# Shaping a minibinder against a ribosomal-protein-alanine N-acetyltransferase

Our target was a ribosomal-protein-alanine N-acetyltransferase from the TACK group of archaea. The site in question combined strands from its sheet with neighbouring helices and loops, and offered a mixture of aromatic, aliphatic and charged side chains.

Here is the target sequence, which may represent one domain of the protein: MTLWGSLINIREAKEDDLTDIFRIEVECFGKHAYPLRLLRMLLILHGDLFLVAEEEGRLIGYVVAAEVKGRGHILSIAVDPPNQRRGVGSRLFEEVMRRLRDRGFRRFKLEVRVDNYAARRFYEKHGFKAVGFIKSYYDDGASALVYEKIEQ

And here is the 68-residue minibinder we started from: MSGFFRARSNRFDIFKVFLIDLGLPDDIVRKLWNFLFNDDDDDDEDDDEFEKFIRAFKKRLENDKNDR

The two are predicted to dock like this:
Amino acid sequence: MTLWGSLINIREAKEDDLTDIFRIEVECFGKHAYPLRLLRMLLILHGDLFLVAEEEGRLIGYVVAAEVKGRGHILSIAVDPPNQRRGVGSRLFEEVMRRLRDRGFRRFKLEVRVDNYAARRFYEKHGFKAVGFIKSYYDDGASALVYEKIEQ
Amino acid sequence: MSGFFRARSNRFDIFKVFLIDLGLPDDIVRKLWNFLFNDDDDDDEDDDEFEKFIRAFKKRLENDKNDR
Repeated sequence: MTLWGSLINIREAKEDDLTDIFRIEVECFGKHAYPLRLLRMLLILHGDLFLVAEEEGRLIGYVVAAEVKGRGHILSIAVDPPNQRRGVGSRLFEEVMRRLRDRGFRRFKLEVRVDNYAARRFYEKHGFKAVGFIKSYYDDGASALVYEKIEQ
Repeated sequence: MSGFFRARSNRFDIFKVFLIDLGLPDDIVRKLWNFLFNDDDDDDEDDDEFEKFIRAFKKRLENDKNDR
């Protein structure tokens, strides 16, 4: 349903968004946030796959993906805490996947914390399969599952 | 934190796996690592030089793909 004044808009990130994206990073990840310089590099290299969710002029989430060895890799999806469980992450995922498919990619990879059962279920419902495991992948010692989807 | 994001690459892995796959020489990789992860207080001039470098590198990769 489209109502004015309450729409969440998904669009490409811009240079001027980087401070707000970094705010979301710090809110979500604390001392483990991507540094601002890394976010800037990703914007320069993968700008059309770096998307933000915006509501009433305020950024509430982002996604960034990259092209790696002929496949799409979703590097991060983050939604600021007050706006979680509103479907924002799913919408960001769906739009970045659409853009990757439009570029001709049919193979997709991502990493998920092994203890993030909701994310694991979400990607398995979308046809991703666990193809790898990386012990102690994250800075807090948590391990990751590597998920891959191959489309026709 | 687990409910905030559905996918997350380790920040060092982004650098090592995805940027190395772009074909950067080892000495450039080391300089980028230091720039990205060392806390450098002289930011504005370094950021301008960094942006120019990354844009030039992106153009090189686009040209390499077109040559194949």

Every structure here was computed, and every gain, loss or tie was a calculated estimate, not a measurement. In each trial a script made replacements in the binder, and the result was compared with the baseline, the best design up to that point. The starting design could not be placed on the target with any certainty.

## The helices and outlying loops

Trial 1, D42Q, was predicted to leave binding about the same. It removed a negative charge from an acidic binder loop, and the glutamine found no consistent partner on the target. The starting design remained the baseline.

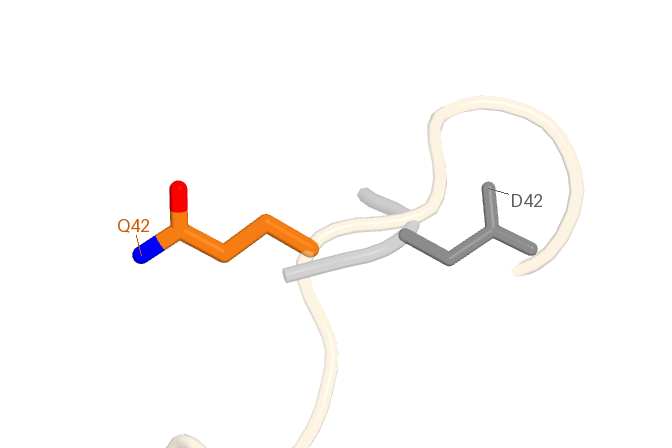
D42Q, with no target residue near enough to draw; in the close-ups, old side chains are gray, new ones orange and target residues blue. Each close-up shows one of several predicted models, with close polar atoms joined by dashes; some don't hold up in repeat predictions, and the text doesn't count them.

In trial 2, G3R/F35Y was predicted to bind better and became the baseline. Y35, in the binder's second helix, rested against target R37 and shared a backbone hydrogen bond with it, while R3, in the opening loop, made no lasting contact. An aromatic ring is a good companion for arginine, but phenylalanine has one too, and we could not separate the contributions of the replacements.

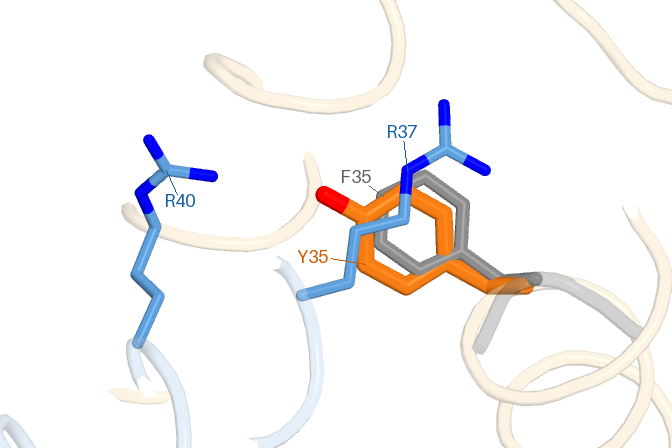
F35Y beside target R37 and R40.

Trial 3 brought R11F, which underperformed in silico and was dropped. R11, in the first helix, had lain against target Y34 and formed a salt bridge with target D139. With phenylalanine there, the model no longer settled on a reliable arrangement. A ring cannot pair with a carboxylate, so the missing charge was a likely cause.

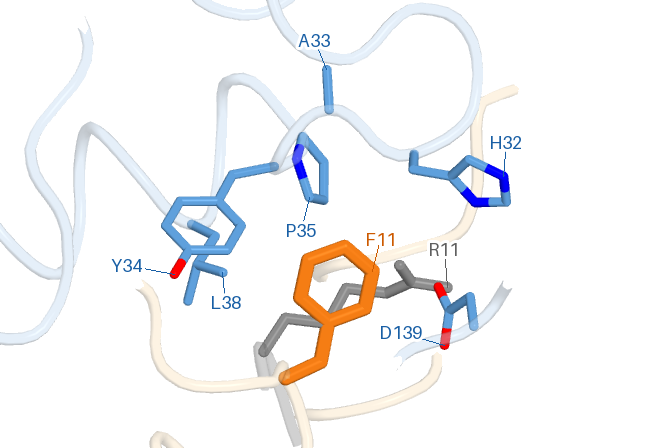
R11F among target H32, A33, Y34, P35, L38 and D139.

F57W, in trial 4, was expected to enhance affinity, and it was carried forward. Neither ring at this third-helix position touched the target consistently, and elsewhere binder R6 lost its contact with target I77. The contacts did not explain the gain.

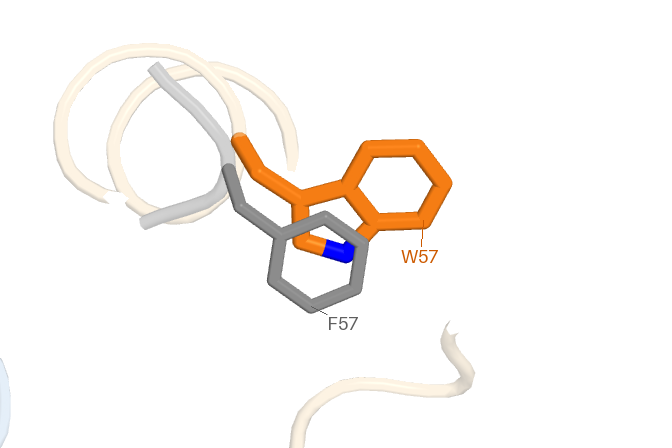
F57W, with no target residue close enough to be drawn.

## The strand and its adjoining loops

Trial 5, N10S, was predicted to weaken binding and was set aside. N10 sat in the loop just after the binder's strand, against target Y137. Serine kept that contact and the hydrogen bond made by the binder's backbone, but lost the one to the backbone of Y137. It may simply have been too short to reach.

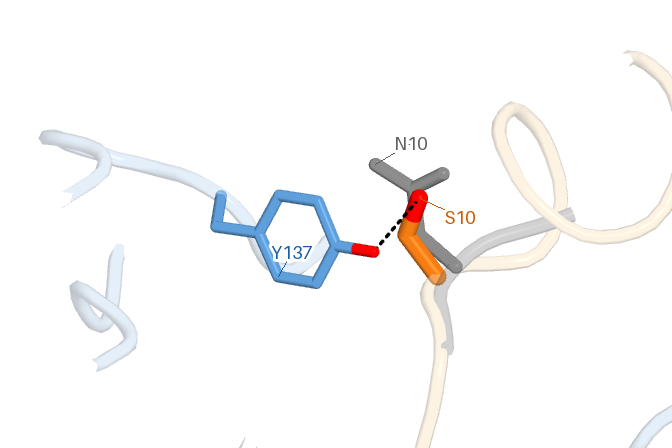
N10S next to target Y137.

In trial 6, A7G was predicted to bind far worse, so alanine stayed. In the binder's strand, A7 had paired backbone to backbone with target I77 and nestled against target L110 and Y123. The glycine variant had no dependable placement. Losing the methyl group probably both emptied a small hydrophobic space and made the strand too flexible.

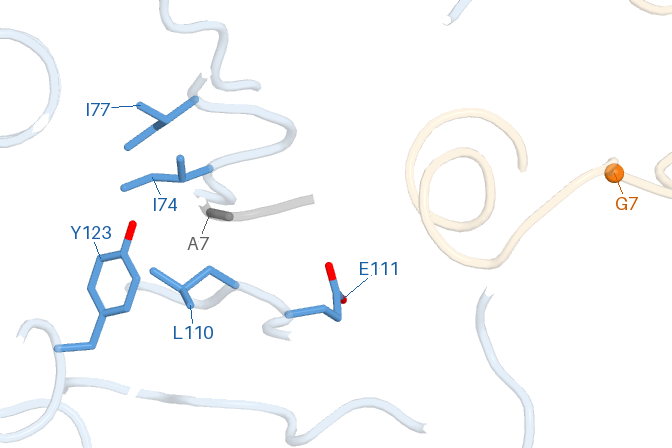
A7G, with the variant laid onto the earlier design's pose, near target I74, I77, L110, E111 and Y123.

Trial 7 combined F4W/N10W, which underperformed heavily in silico and was discarded. Binder F4 had touched target A118, and N10 had been hydrogen bonded to target Y137, but now the whole binding mode became uncertain. Tryptophan could have crowded either loop position, and we could not tell which mattered more.

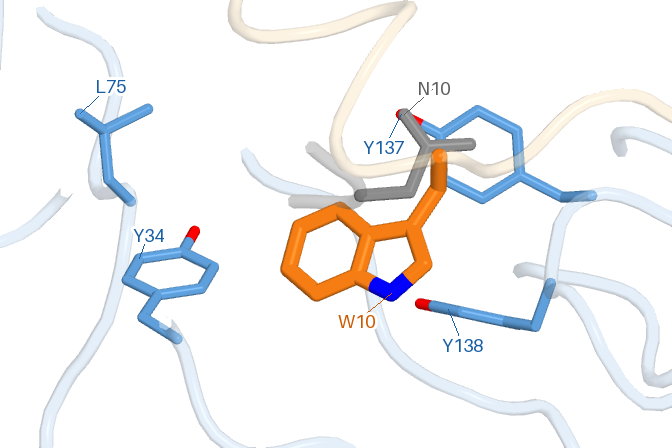
N10W with target Y34, L75, Y137 and Y138.

R6L, in trial 8, was predicted to strengthen binding and gave us a new baseline. The arginine had leaned on target C28 and F29, hydrogen bonding to the backbone of C28. Leucine sat somewhere else, pairing its backbone with target I77 and settling among target I77, G89, A119, F122 and Y123. That largely nonpolar pocket plausibly suited leucine much better than a charged side chain, enough to outweigh the loss of binder F50's contact with target M41.

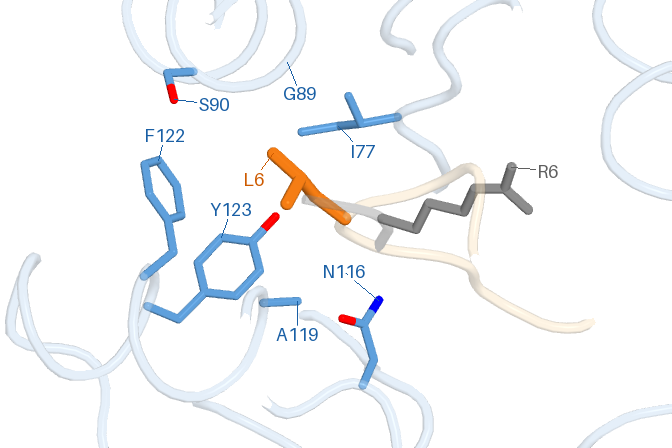
R6L amid target I77, G89, S90, N116, A119, F122 and Y123.

Trial 9, F5S, performed about as well as the baseline in silico and was not adopted. At this loop position, serine gave up the ring's contacts with target A78 and R113, but still touched target F29 and kept the backbone hydrogen bond to target N116. It also hydrogen bonded to the backbone of target I77, while binder S2, A7 and F37 picked up contacts. These gains and losses may have cancelled.

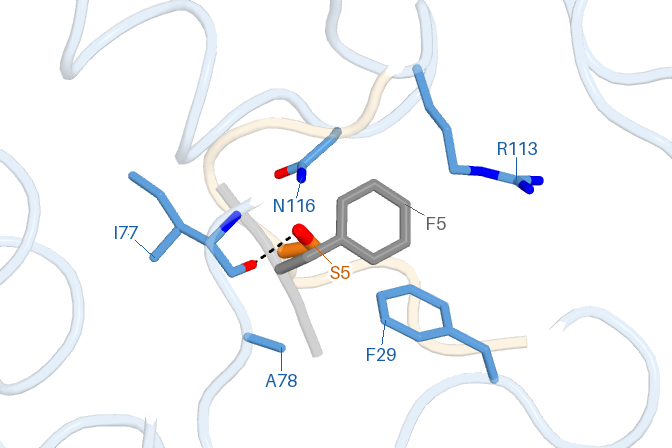
F5S near target F29, I77, A78, R113 and N116.

## The helical face and the strand's side chains

In trial 10, L36I/D47P outperformed the baseline in silico and took its place. In the second helix, I36 kept leucine's contacts with target L38 and M41 but let go of target R37. In the third, P47 lay against R37, where aspartate had formed a salt bridge. Elsewhere, binder L32 reached target M41, binder F37 moved from target L38 to P35, and binder E51 no longer sat close to the like charge of target E15. A better seating of the helices may have paid for the lost salt bridge.

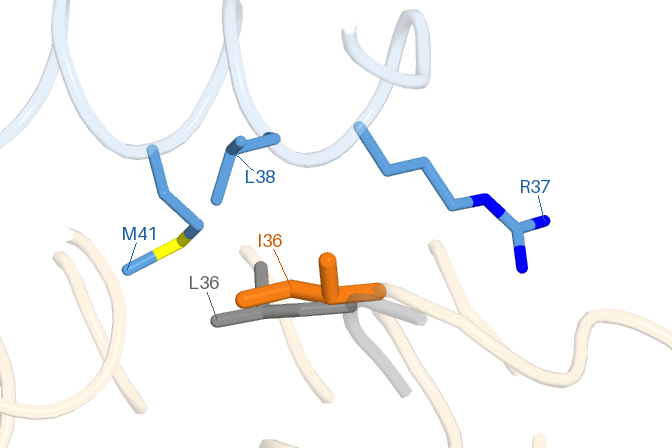
L36I against target R37, L38 and M41.

Trial 11, F4N/S9L, was expected to reduce affinity and was not kept. N4 gained a hydrogen bond to target Q84 but lost the backbone one that F4 had made to target N116. In the strand, L9 preserved the backbone bonds to target Y34 and L75, but traded serine's hydrogen bond to target E111 for plain contact with E111 and H73. Binder D21 also lost its hydrogen bond to target H46. The missing polar interactions may have been the cost, though either replacement could have been responsible.

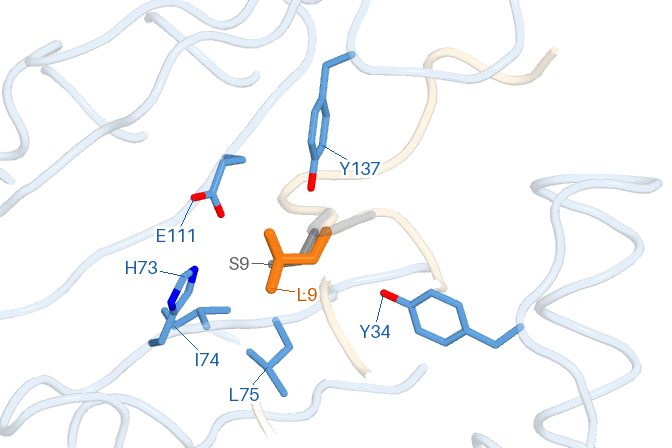
S9L with target Y34, H73, I74, L75, E111 and Y137.

With R8G, in trial 12, binding was predicted to weaken greatly, and the arginine stayed. From the strand, R8 had formed a salt bridge with target E25, hydrogen bonded to target S76 and the backbone of target H32, and lain among the rings of target F29, Y34 and Y138. Glycine retained only the backbone bonds to target E111 and Y138. Arginine, with a long stem for the aromatics and a charged tip for the polar groups, appeared to be an anchor that backbone pairing could not replace.

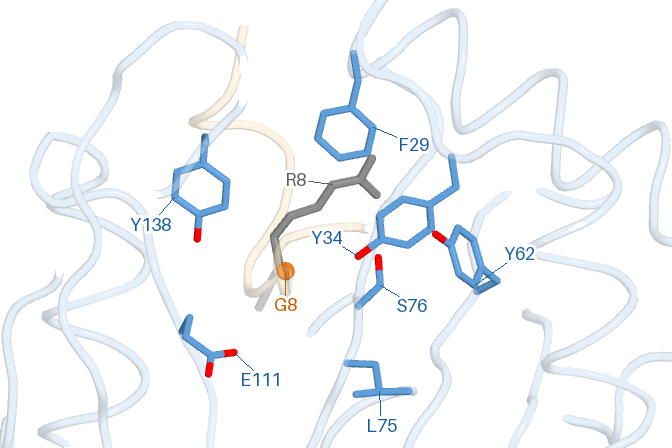
R8G surrounded by target F29, Y34, Y62, L75, S76, E111 and Y138.

Trial 13, the reversal I36L, was predicted to make little difference to binding, so I36 remained. Both side chains touched target L38 and M41, and binder F37 regained its contact with L38. Since undoing this replacement cost nothing evident, D47P was the likelier source of the gain in trial 10.

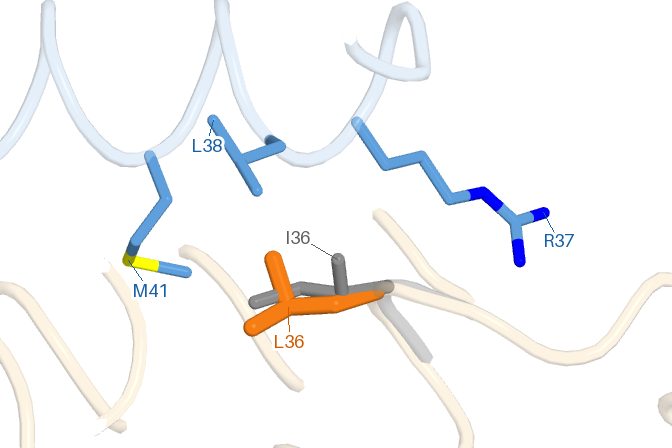
I36L beside target R37, L38 and M41.

## The first helix and the end of the strand

Trial 14 repeated N10S on the newer baseline, where it was predicted to bind worse and was again rejected. Serine still touched target Y137, but the same hydrogen bond to that residue's backbone disappeared. Seeing this in different backgrounds strengthened the case that asparagine's reach mattered.

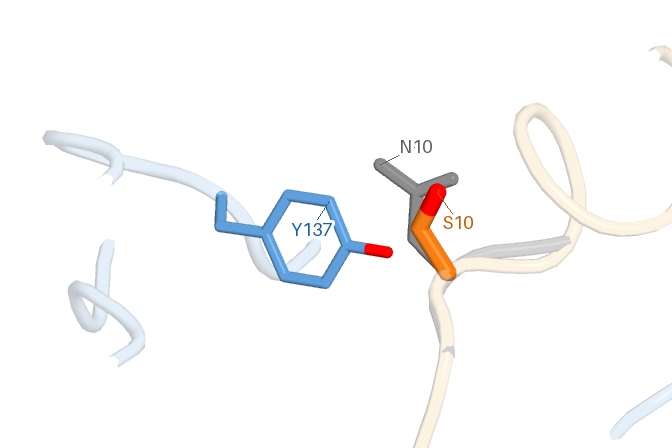
N10S alongside target Y137.

D13S/I54F, in trial 15, was expected to reduce affinity sharply and was dropped. On paper it looked attractive. S13, in the first helix, kept the hydrogen bond to target Y137 and removed a negative charge near target E111, while F54, in the third, extended isoleucine's contact with target M41 to I44 and L45. However, binder D21 lost its hydrogen bond to target H46. The larger ring might have shifted the helices, but the contacts did not account for so large a loss, and neither replacement was tested alone.

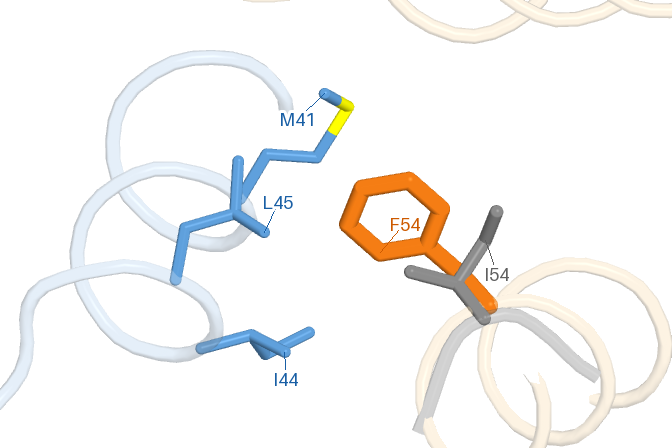
I54F facing target M41, I44 and L45.

In trial 16, S9L by itself underperformed in silico, leaving the baseline unchanged. Leucine touched target H73, L75 and E111 and kept the backbone bonds, and binder D13 no longer sat close to E111. Serine's hydrogen bond to E111 was gone, though, and in this background the added bulk apparently did not make up for it.

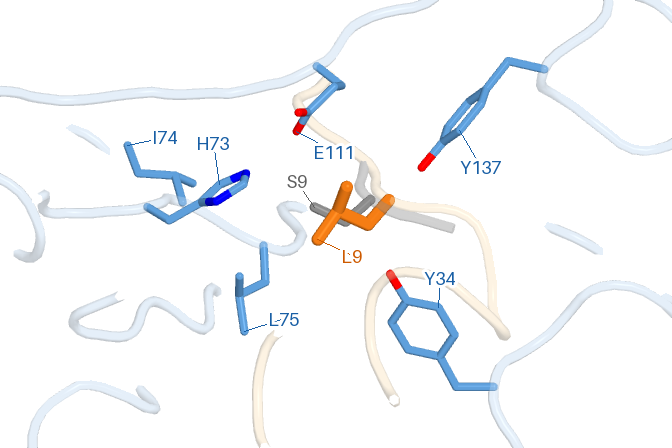
S9L near target Y34, H73, I74, L75, E111 and Y137.

Trial 17, F4N/S9L/D21E, was predicted to strengthen binding and became the baseline. N4 hydrogen bonded to target Q84, and L9 again touched target H73, L75 and E111. In the first helix, E21 both hydrogen bonded to target H46 and lay against it, where aspartate had offered only the hydrogen bond. Binder R3 and F5 gained contacts with target R113 and Y138 respectively, the former bringing like charges together, while binder N10 lost its bond to the backbone of target Y137 and I36 left target M41.

This variant differed from that of trial 11 only by D21E, so glutamate tipped the balance in that setting. Its extra length perhaps kept H46 within reach, though it was never tried alone.

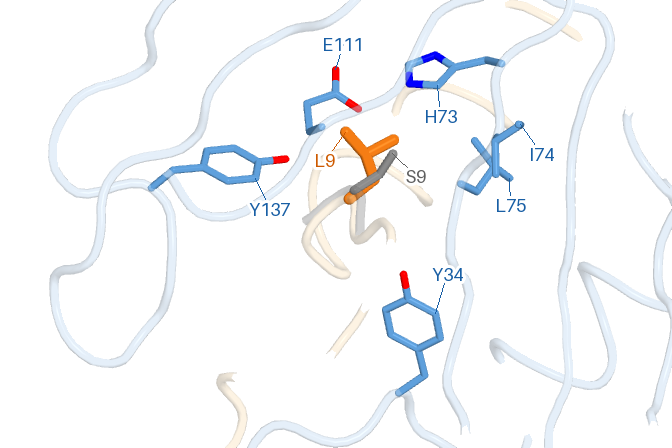
S9L shown with target Y34, H73, I74, L75, E111 and Y137.

## The whole interface

The best design overall came from trial 17 and carried G3R/F4N/R6L/S9L/D21E/F35Y/L36I/D47P/F57W. It was predicted to bind far better than the start, with a confidently modelled interface.

Its sequence was: MSRNFLARLNRFDIFKVFLIELGLPDDIVRKLWNYIFNDDDDDDEDPDEFEKFIRAWKKRLENDKNDR

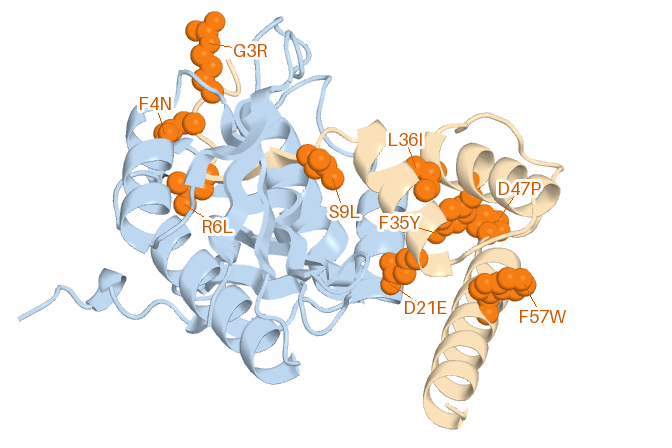
The whole final complex, with the target pale blue, the binder pale orange and the side chains that differ from the start as orange spheres.

So what did this target want? The predictions favored a binder strand at positions 6 to 9, paired with the backbone of target I77, E111 and L75. It called for a hydrophobic leucine at 6, alanine at 7, and above all arginine at 8, reaching through the aromatic cluster to target E25. Just beyond it, they favored asparagine at 10 beside target Y137 and arginine at 11 for target D139. Serine was preferred at 9, with leucine prevailing only in a design that also had glutamate at 21 for target H46.

On the helices, the models placed hydrophobic binder residues I14, F18, L22, L32, I36 and I54 over target L38, M41, L42 and L45, although most were never varied. Binder Y35 and P47 lay against target R37, and binder E51 paired with target R40. Positions 5 and 36 tolerated the alternatives tried.

The predictions argued against glycine at 7 or 8, serine at 10 and phenylalanine at 11, and against the combinations F4W/N10W and D13S/I54F. Extra bulk alone was no guarantee: they generally favored keeping the strand's polar anchors while matching nonpolar side chains to nonpolar pockets.